The target is an aldehyde ferredoxin oxidoreductase C-terminal domain-containing protein from the TACK group.

Target sequence: MTGERIFNLERCYNIRDAELTRKDDYLPEREFEEPLTIGPAKGTVLSKEDFEKELDEYYELRGWDKTTGRPTKAKLEELGLADVAETLIKLGLIQ

Starting binder: QSIREKLRNEFGFSEKQIDTAVEILNKFKHNKDPIYIRRVGLLIILVLRKQGFRIHGEKALRLMDVIEDYLLQ

The two are predicted to dock like this:
Amino acid sequence: MTGERIFNLERCYNIRDAELTRKDDYLPEREFEEPLTIGPAKGTVLSKEDFEKELDEYYELRGWDKTTGRPTKAKLEELGLADVAETLIKLGLIQ
Amino acid sequence: QSIREKLRNEFGFSEKQIDTAVEILNKFKHNKDPIYIRRVGLLIILVLRKQGFRIHGEKALRLMDVIEDYLLQ
Repeated sequence: MTGERIFNLERCYNIRDAELTRKDDYLPEREFEEPLTIGPAKGTVLSKEDFEKELDEYYELRGWDKTTGRPTKAKLEELGLADVAETLIKLGLIQ
Repeated sequence: QSIREKLRNEFGFSEKQIDTAVEILNKFKHNKDPIYIRRVGLLIILVLRKQGFRIHGEKALRLMDVIEDYLLQ
């Protein structure tokens, strides 16, 4: 809980300051087009579709909205960050 | 404790799995931007899953945290 609260608070600071969204959690496009070139993973092509599935799972585990990549009001309230949630709602950054 | 030792000791990765993770970390080790850090962890998890290694739930979140901490040093 305490570590999770700090992690979510830091995410919220980045959202307020940079308006981070789901797109900001993506790799550069070329990383999805080029196979890995060294090591045991050589030849593996990283599907953007598969990356998006992993990102969805990550957001689900964090309690974040999959469309925006931002913590949900419910998650922030669970963590004792209801005042942070209200600030972001007033700014139009979360629902 | 080195990232290899942490992956071995905390997550039980085989040497092949550690080599895979380190290869990906080396690809992104020059990018210290916190905005991009999370995606490196997701990439490692994706690659390991395509190789048949499954990591889910809280262990996946812990791995993400470990990778992010390493990259932000």

All structures and binding effects described here come from computation, not measurement.

The first mutant carries R39T, in helix 3 of the binder. The starting design has no reliably modelled position on the target, so Arg39 has no known partners. The mutant scores level with the start, which remains the incumbent. Its placement is just as uncertain, leaving no contacts to interpret.

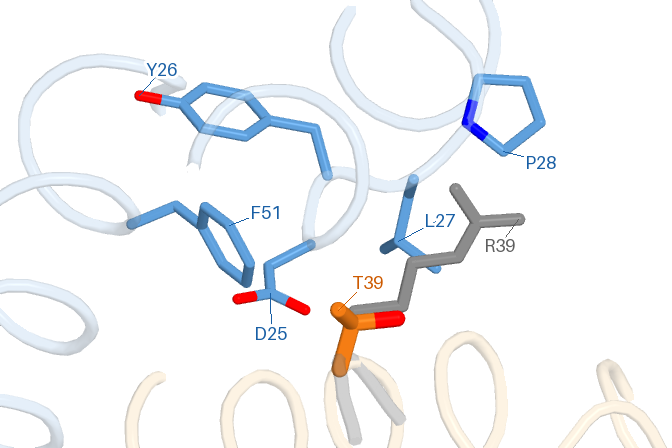
R39T near target Asp25, Tyr26, Leu27 and Phe51, with the old side chain gray, the new one orange and target residues blue. Throughout, dashed lines are the polar contacts of just the one model drawn; some don't hold up in repeat predictions, and the text doesn't count them.

K27Y replaces a lysine in helix 2, likewise without assignable contacts. The mutant is a better predicted binder and becomes the incumbent. The model now docks it, with Tyr27 against Ile38 in a target loop. An aromatic ring probably covers this nonpolar side chain better than a flexible, charged lysine can.

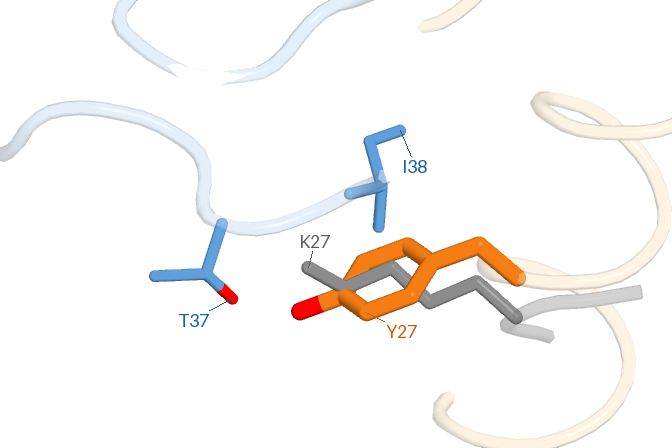
K27Y beside target Thr37 and Ile38, with the old binder laid onto the new pose.

In helix 3, K50D alters a lysine that lies against target Thr44 and Leu46 and forms a salt bridge with target Asp50. The change is predicted to be severely damaging, and Lys50 stays. The binder no longer docks convincingly. Aspartate would turn attraction into repulsion, and it lacks the long carbon chain that lysine lends to packing.

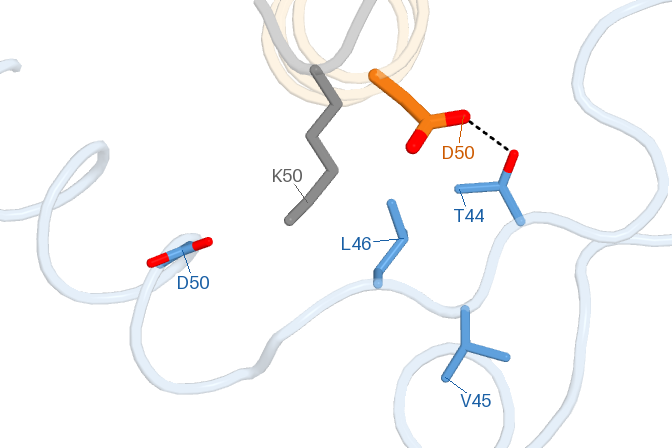
K50D with target Thr44, Val45, Leu46 and Asp50.

R38I changes a helix 3 arginine that sits close to another positive charge, target Arg11. This mutant comes out far ahead in the prediction and takes over as incumbent. Binder Ile38 nestles against target Asp25, Tyr58 and Trp64, so the likely benefit is twofold: repulsion is relieved, and a hydrocarbon side chain meets aromatic rings. Neighboring contacts also shift, with binder Lys50 gaining a hydrogen bond to the backbone of target Val45.

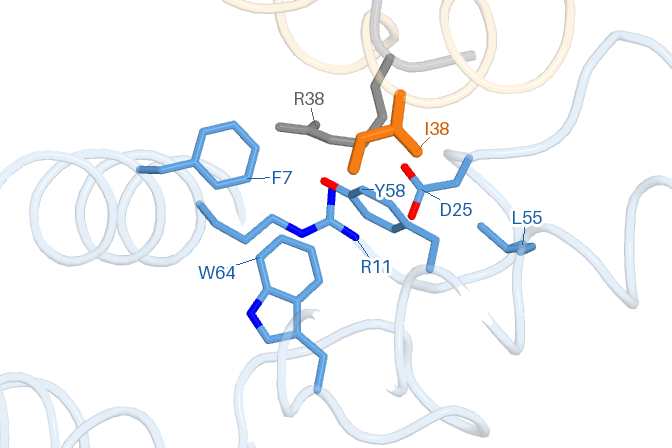
R38I among target Arg11, Asp25, Tyr58 and Trp64.

The next mutant combines D19S, E23M and I38L. In helix 2, Asp19 only grazes target Pro40, while Glu23 rests on target Gly39 and Pro40; binder Ile38 occupies the site just described. The combination scores far below the incumbent. Ser19 has no lasting contact, Met23 keeps only Pro40, and Leu38 loses Trp64. Leucine's different branching may fit the aromatic site less well, but the loss cannot be assigned to any one change.

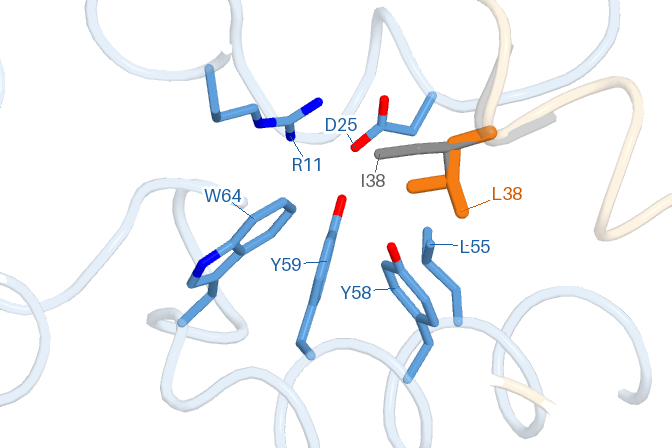
I38L with target Asp25, Leu55, Tyr58 and Trp64.

L42K puts a charge in helix 3 where leucine packs against target Phe51, Glu54 and Leu55. The result is a much poorer predicted binder. Lys42 forms a salt bridge with Glu54 and touches Phe51 and Tyr58, but leaves Leu55. The ion pair apparently cannot repay the cost of placing a charge in largely nonpolar surroundings.

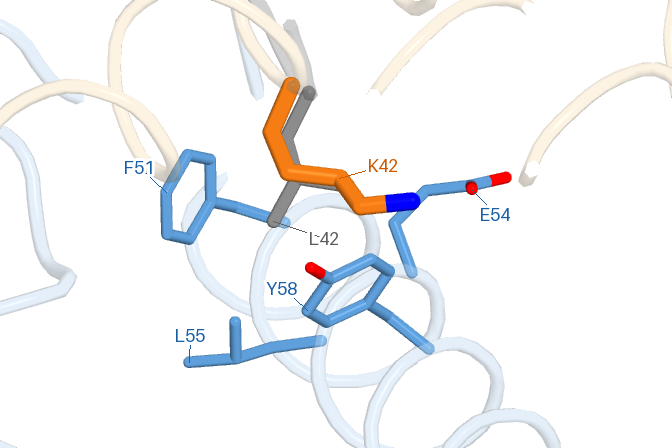
L42K facing target Phe51, Glu54, Leu55 and Tyr58.

L42F offers the same site an aromatic ring in place of the leucine. It too falls far behind in the prediction, and Leu42 is kept. Phe42 retains leucine's partners and adds target Tyr58, yet binder Ile38 loses target Trp64. The rigid ring may displace its neighbors, suggesting that this site selects for shape as well as hydrophobicity.

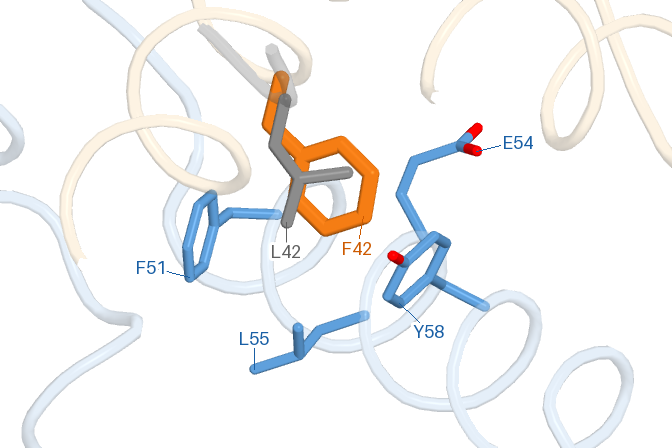
L42F facing target Phe51, Glu54, Leu55 and Tyr58.

With I35N, a helix 3 isoleucine that touches target Leu20 becomes polar. The mutant scores below the incumbent. Asn35 still meets Leu20, and an amide is plausibly a poorer partner for it. Binder Glu68 also loses its hydrogen bond to target Tyr58 and its salt bridge with target Arg62, but that happens in several unrelated mutants and says little about this position.

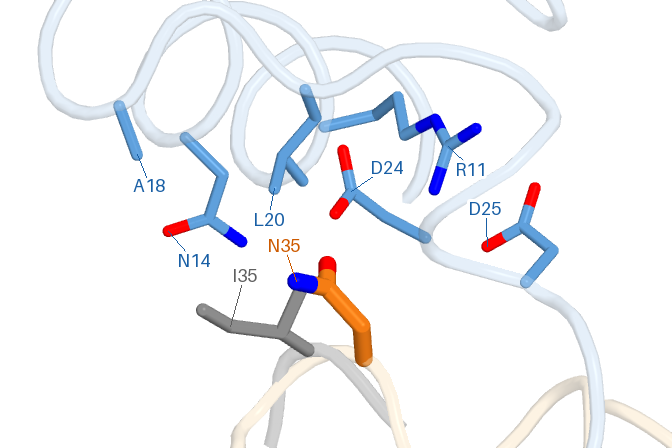
I35N near target Leu20, Asp24 and Asp25.

V47A shortens a helix 3 valine that rests on target Ala41. The prediction puts this mutant behind, so valine remains. Ala47 hardly reaches Ala41, and the missing methyl groups presumably leave the packing against this loop looser.

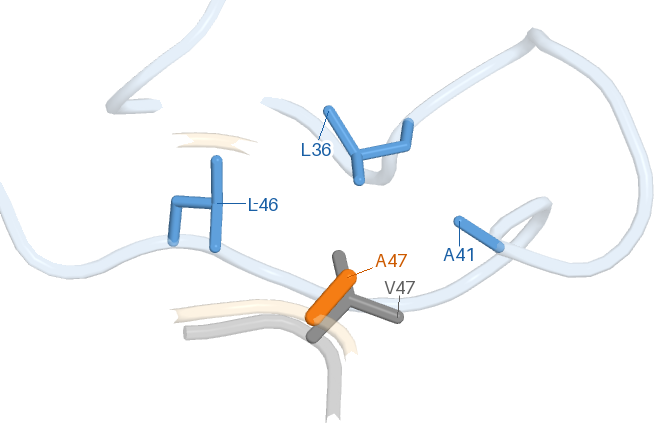
V47A with target Leu36, Ala41 and Leu46.

L43W enlarges a helix 3 leucine in contact with target Leu46. The change is predicted to be damaging. Trp43 spreads across target Leu27, Leu36 and Leu46, but farther along the interface binder Leu61 parts from target Leu61. The bulky indole may gain its local contacts by shifting the rest of the binder.

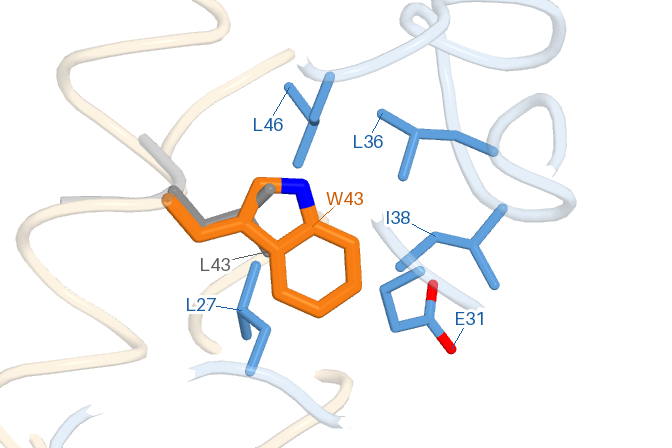
L43W among target Leu27, Leu36 and Leu46.

E23F, I35S and R39P arrive together. In the incumbent, Glu23 lies on target Gly39 and Pro40, and Ile35 on target Leu20. Arg39 runs along target Asp25, Tyr26 and Leu27, hydrogen bonding to the Tyr26 backbone. The mutant scores above the incumbent and replaces it, carrying all three changes forward.

Phe23 extends its position's reach to target Pro35 and Ile38, and Ser35 touches target Asp24. Pro39 gives up the hydrogen bond but keeps arginine's packing partners and adds target Phe51. Binder Tyr27 moves from target Ile38 to Pro35 and hydrogen bonds to target Glu34. Broader nonpolar coverage is a reasonable explanation, and proline is often accommodated early in a helix, but the individual contributions are unknown.

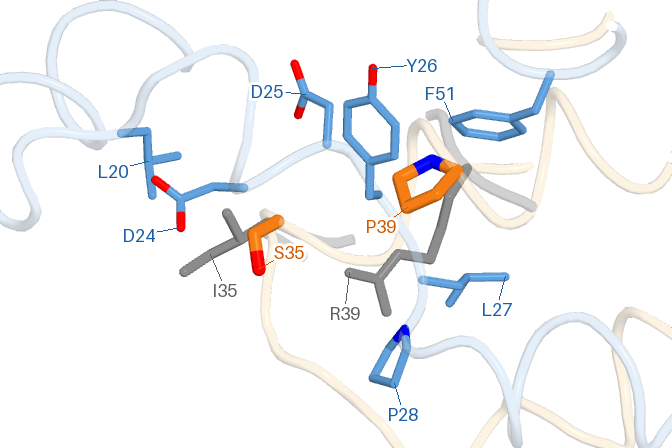
R39P and I35S with target Leu20, Asp24, Asp25, Tyr26, Leu27 and Phe51.

Y36M replaces a helix 3 tyrosine that packs against target Leu27 and Glu31 and hydrogen bonds to the latter. The mutant is a poorer predicted binder. Met36 merely brushes Leu27, and binder Phe23 and Tyr27 both lose target Pro35. Tyrosine's ring and hydroxyl may help seat this whole side of the interface.

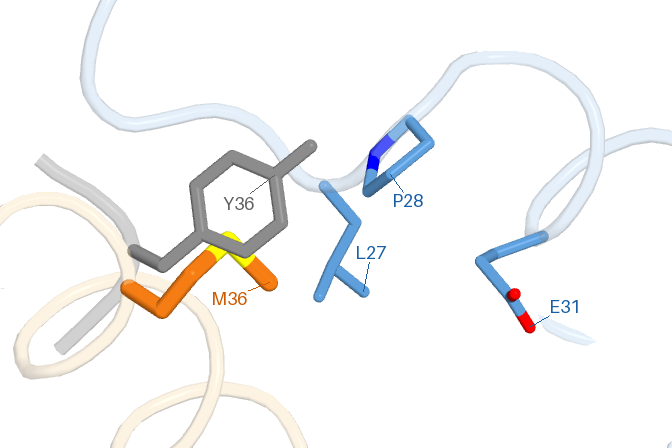
Y36M beside target Leu27, Pro28 and Glu31.

In helix 4, E68Y changes a glutamate that now touches target Phe7 and lies near the like-charged target Glu10. The change is predicted to be tolerated, with no clear gain, and the incumbent stands. Tyr68 keeps the Phe7 contact and removes the charge, which suggests that the repulsion costs little.

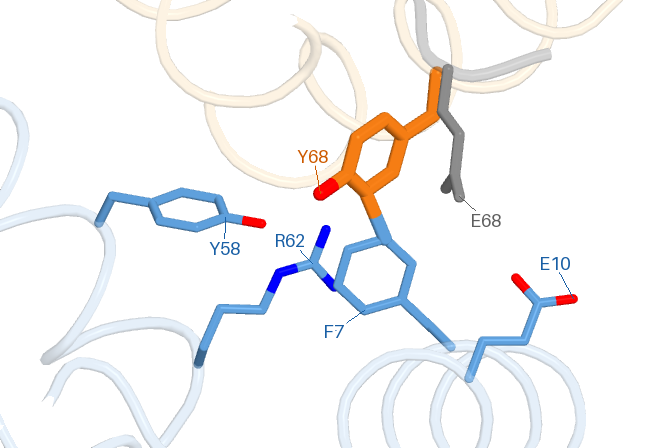
E68Y with target Phe7, Glu10, Tyr58 and Arg62.

A60M lengthens a helix 4 alanine that has no persistent contact with the target. The prediction finds this advantageous, and the mutant becomes the incumbent. Met60 lies along a target helix, touching Glu54, Glu57, Tyr58 and Leu61. Its flexible, nonpolar chain seems to fill unused space without costing contacts elsewhere.

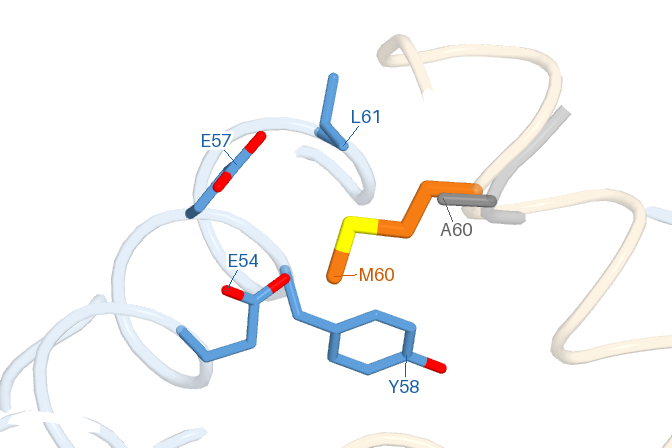
A60M against target Glu54, Glu57, Tyr58 and Leu61.

L43F returns to binder Leu43, which in this incumbent touches target Phe32. The mutant comes out behind in the prediction. Phe43 meets target Leu27, Leu36 and Leu46 instead, while binder Tyr27 loses its hold on target Glu34 and Pro35. As with tryptophan, a larger side chain here appears to disturb packing elsewhere.

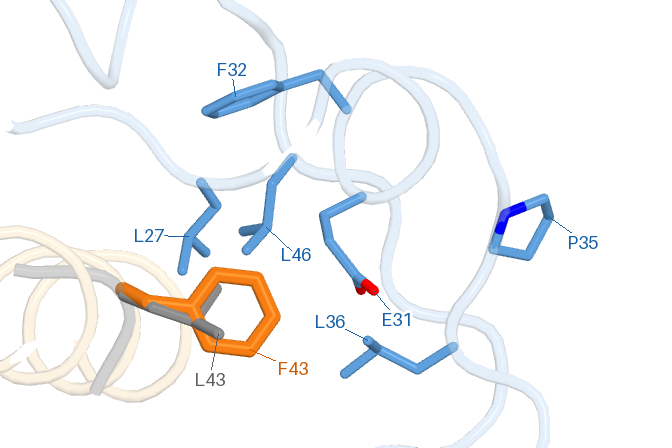
L43F among target Leu27, Phe32, Leu36 and Leu46.

E68M places methionine where binder Glu68 meets target Phe7 and approaches target Glu10. The mutant scores about level with the incumbent, so glutamate stays. Met68 touches Phe7, as tyrosine does, and the position seems fairly indifferent to these differences in chemistry.

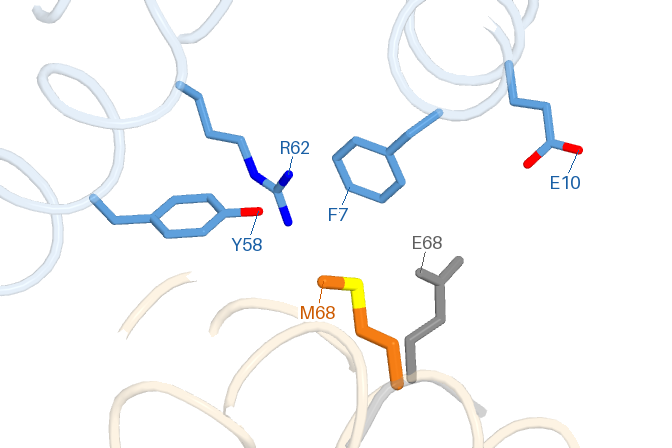
E68M with target Phe7, Glu10, Tyr58 and Arg62.

The best design overall carries E23F, K27Y, I35S, R38I, R39P and A60M. It is a far better predicted binder than the start, and its interface is modelled with confidence.

Final binder: QSIREKLRNEFGFSEKQIDTAVFILNYFKHNKDPSYIIPVGLLIILVLRKQGFRIHGEKMLRLMDVIEDYLLQ

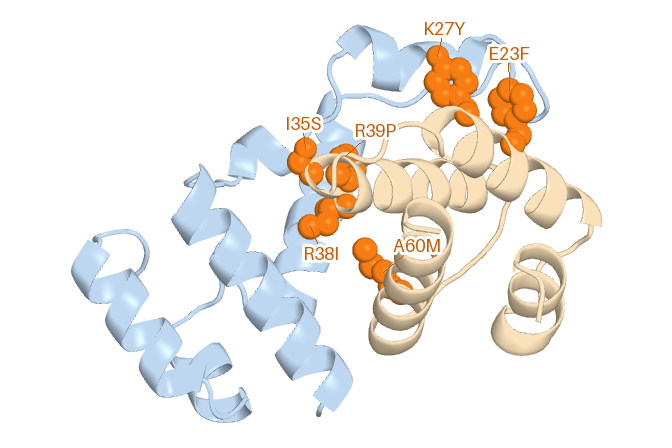
The whole final complex, with the target pale blue, the binder pale orange and side chains that differ from the start as orange spheres.

For this target, the predictions favor a closely fitted, nonpolar face on binder helix 3. They favor isoleucine at 38 against target Tyr58 and Trp64, leucine at 42 against target Phe51 and Leu55, leucine at 43, and valine over alanine at 47. Methionine at binder position 60 extends this face to target Leu61. Tyrosines at binder positions 27 and 36 suit the target surface around Leu27 and Pro35, while Phe23, Ser35 and Pro39 are supported only as a set.

Positive charge is favored near the target's acidic residues: binder Lys50 sits by target Thr44 and Leu46, close to Asp50, and binder Arg49 pairs with target Glu54 and Glu57. Binder Asp65 pairs with target Arg62, although neither it nor Arg49 is tested by a change. Binder position 68 is permissive. The predictions argue against arginine at binder position 38, aspartate at 50, lysine at 42 and aromatic rings at 42 or 43, even where the new side chain makes additional contacts.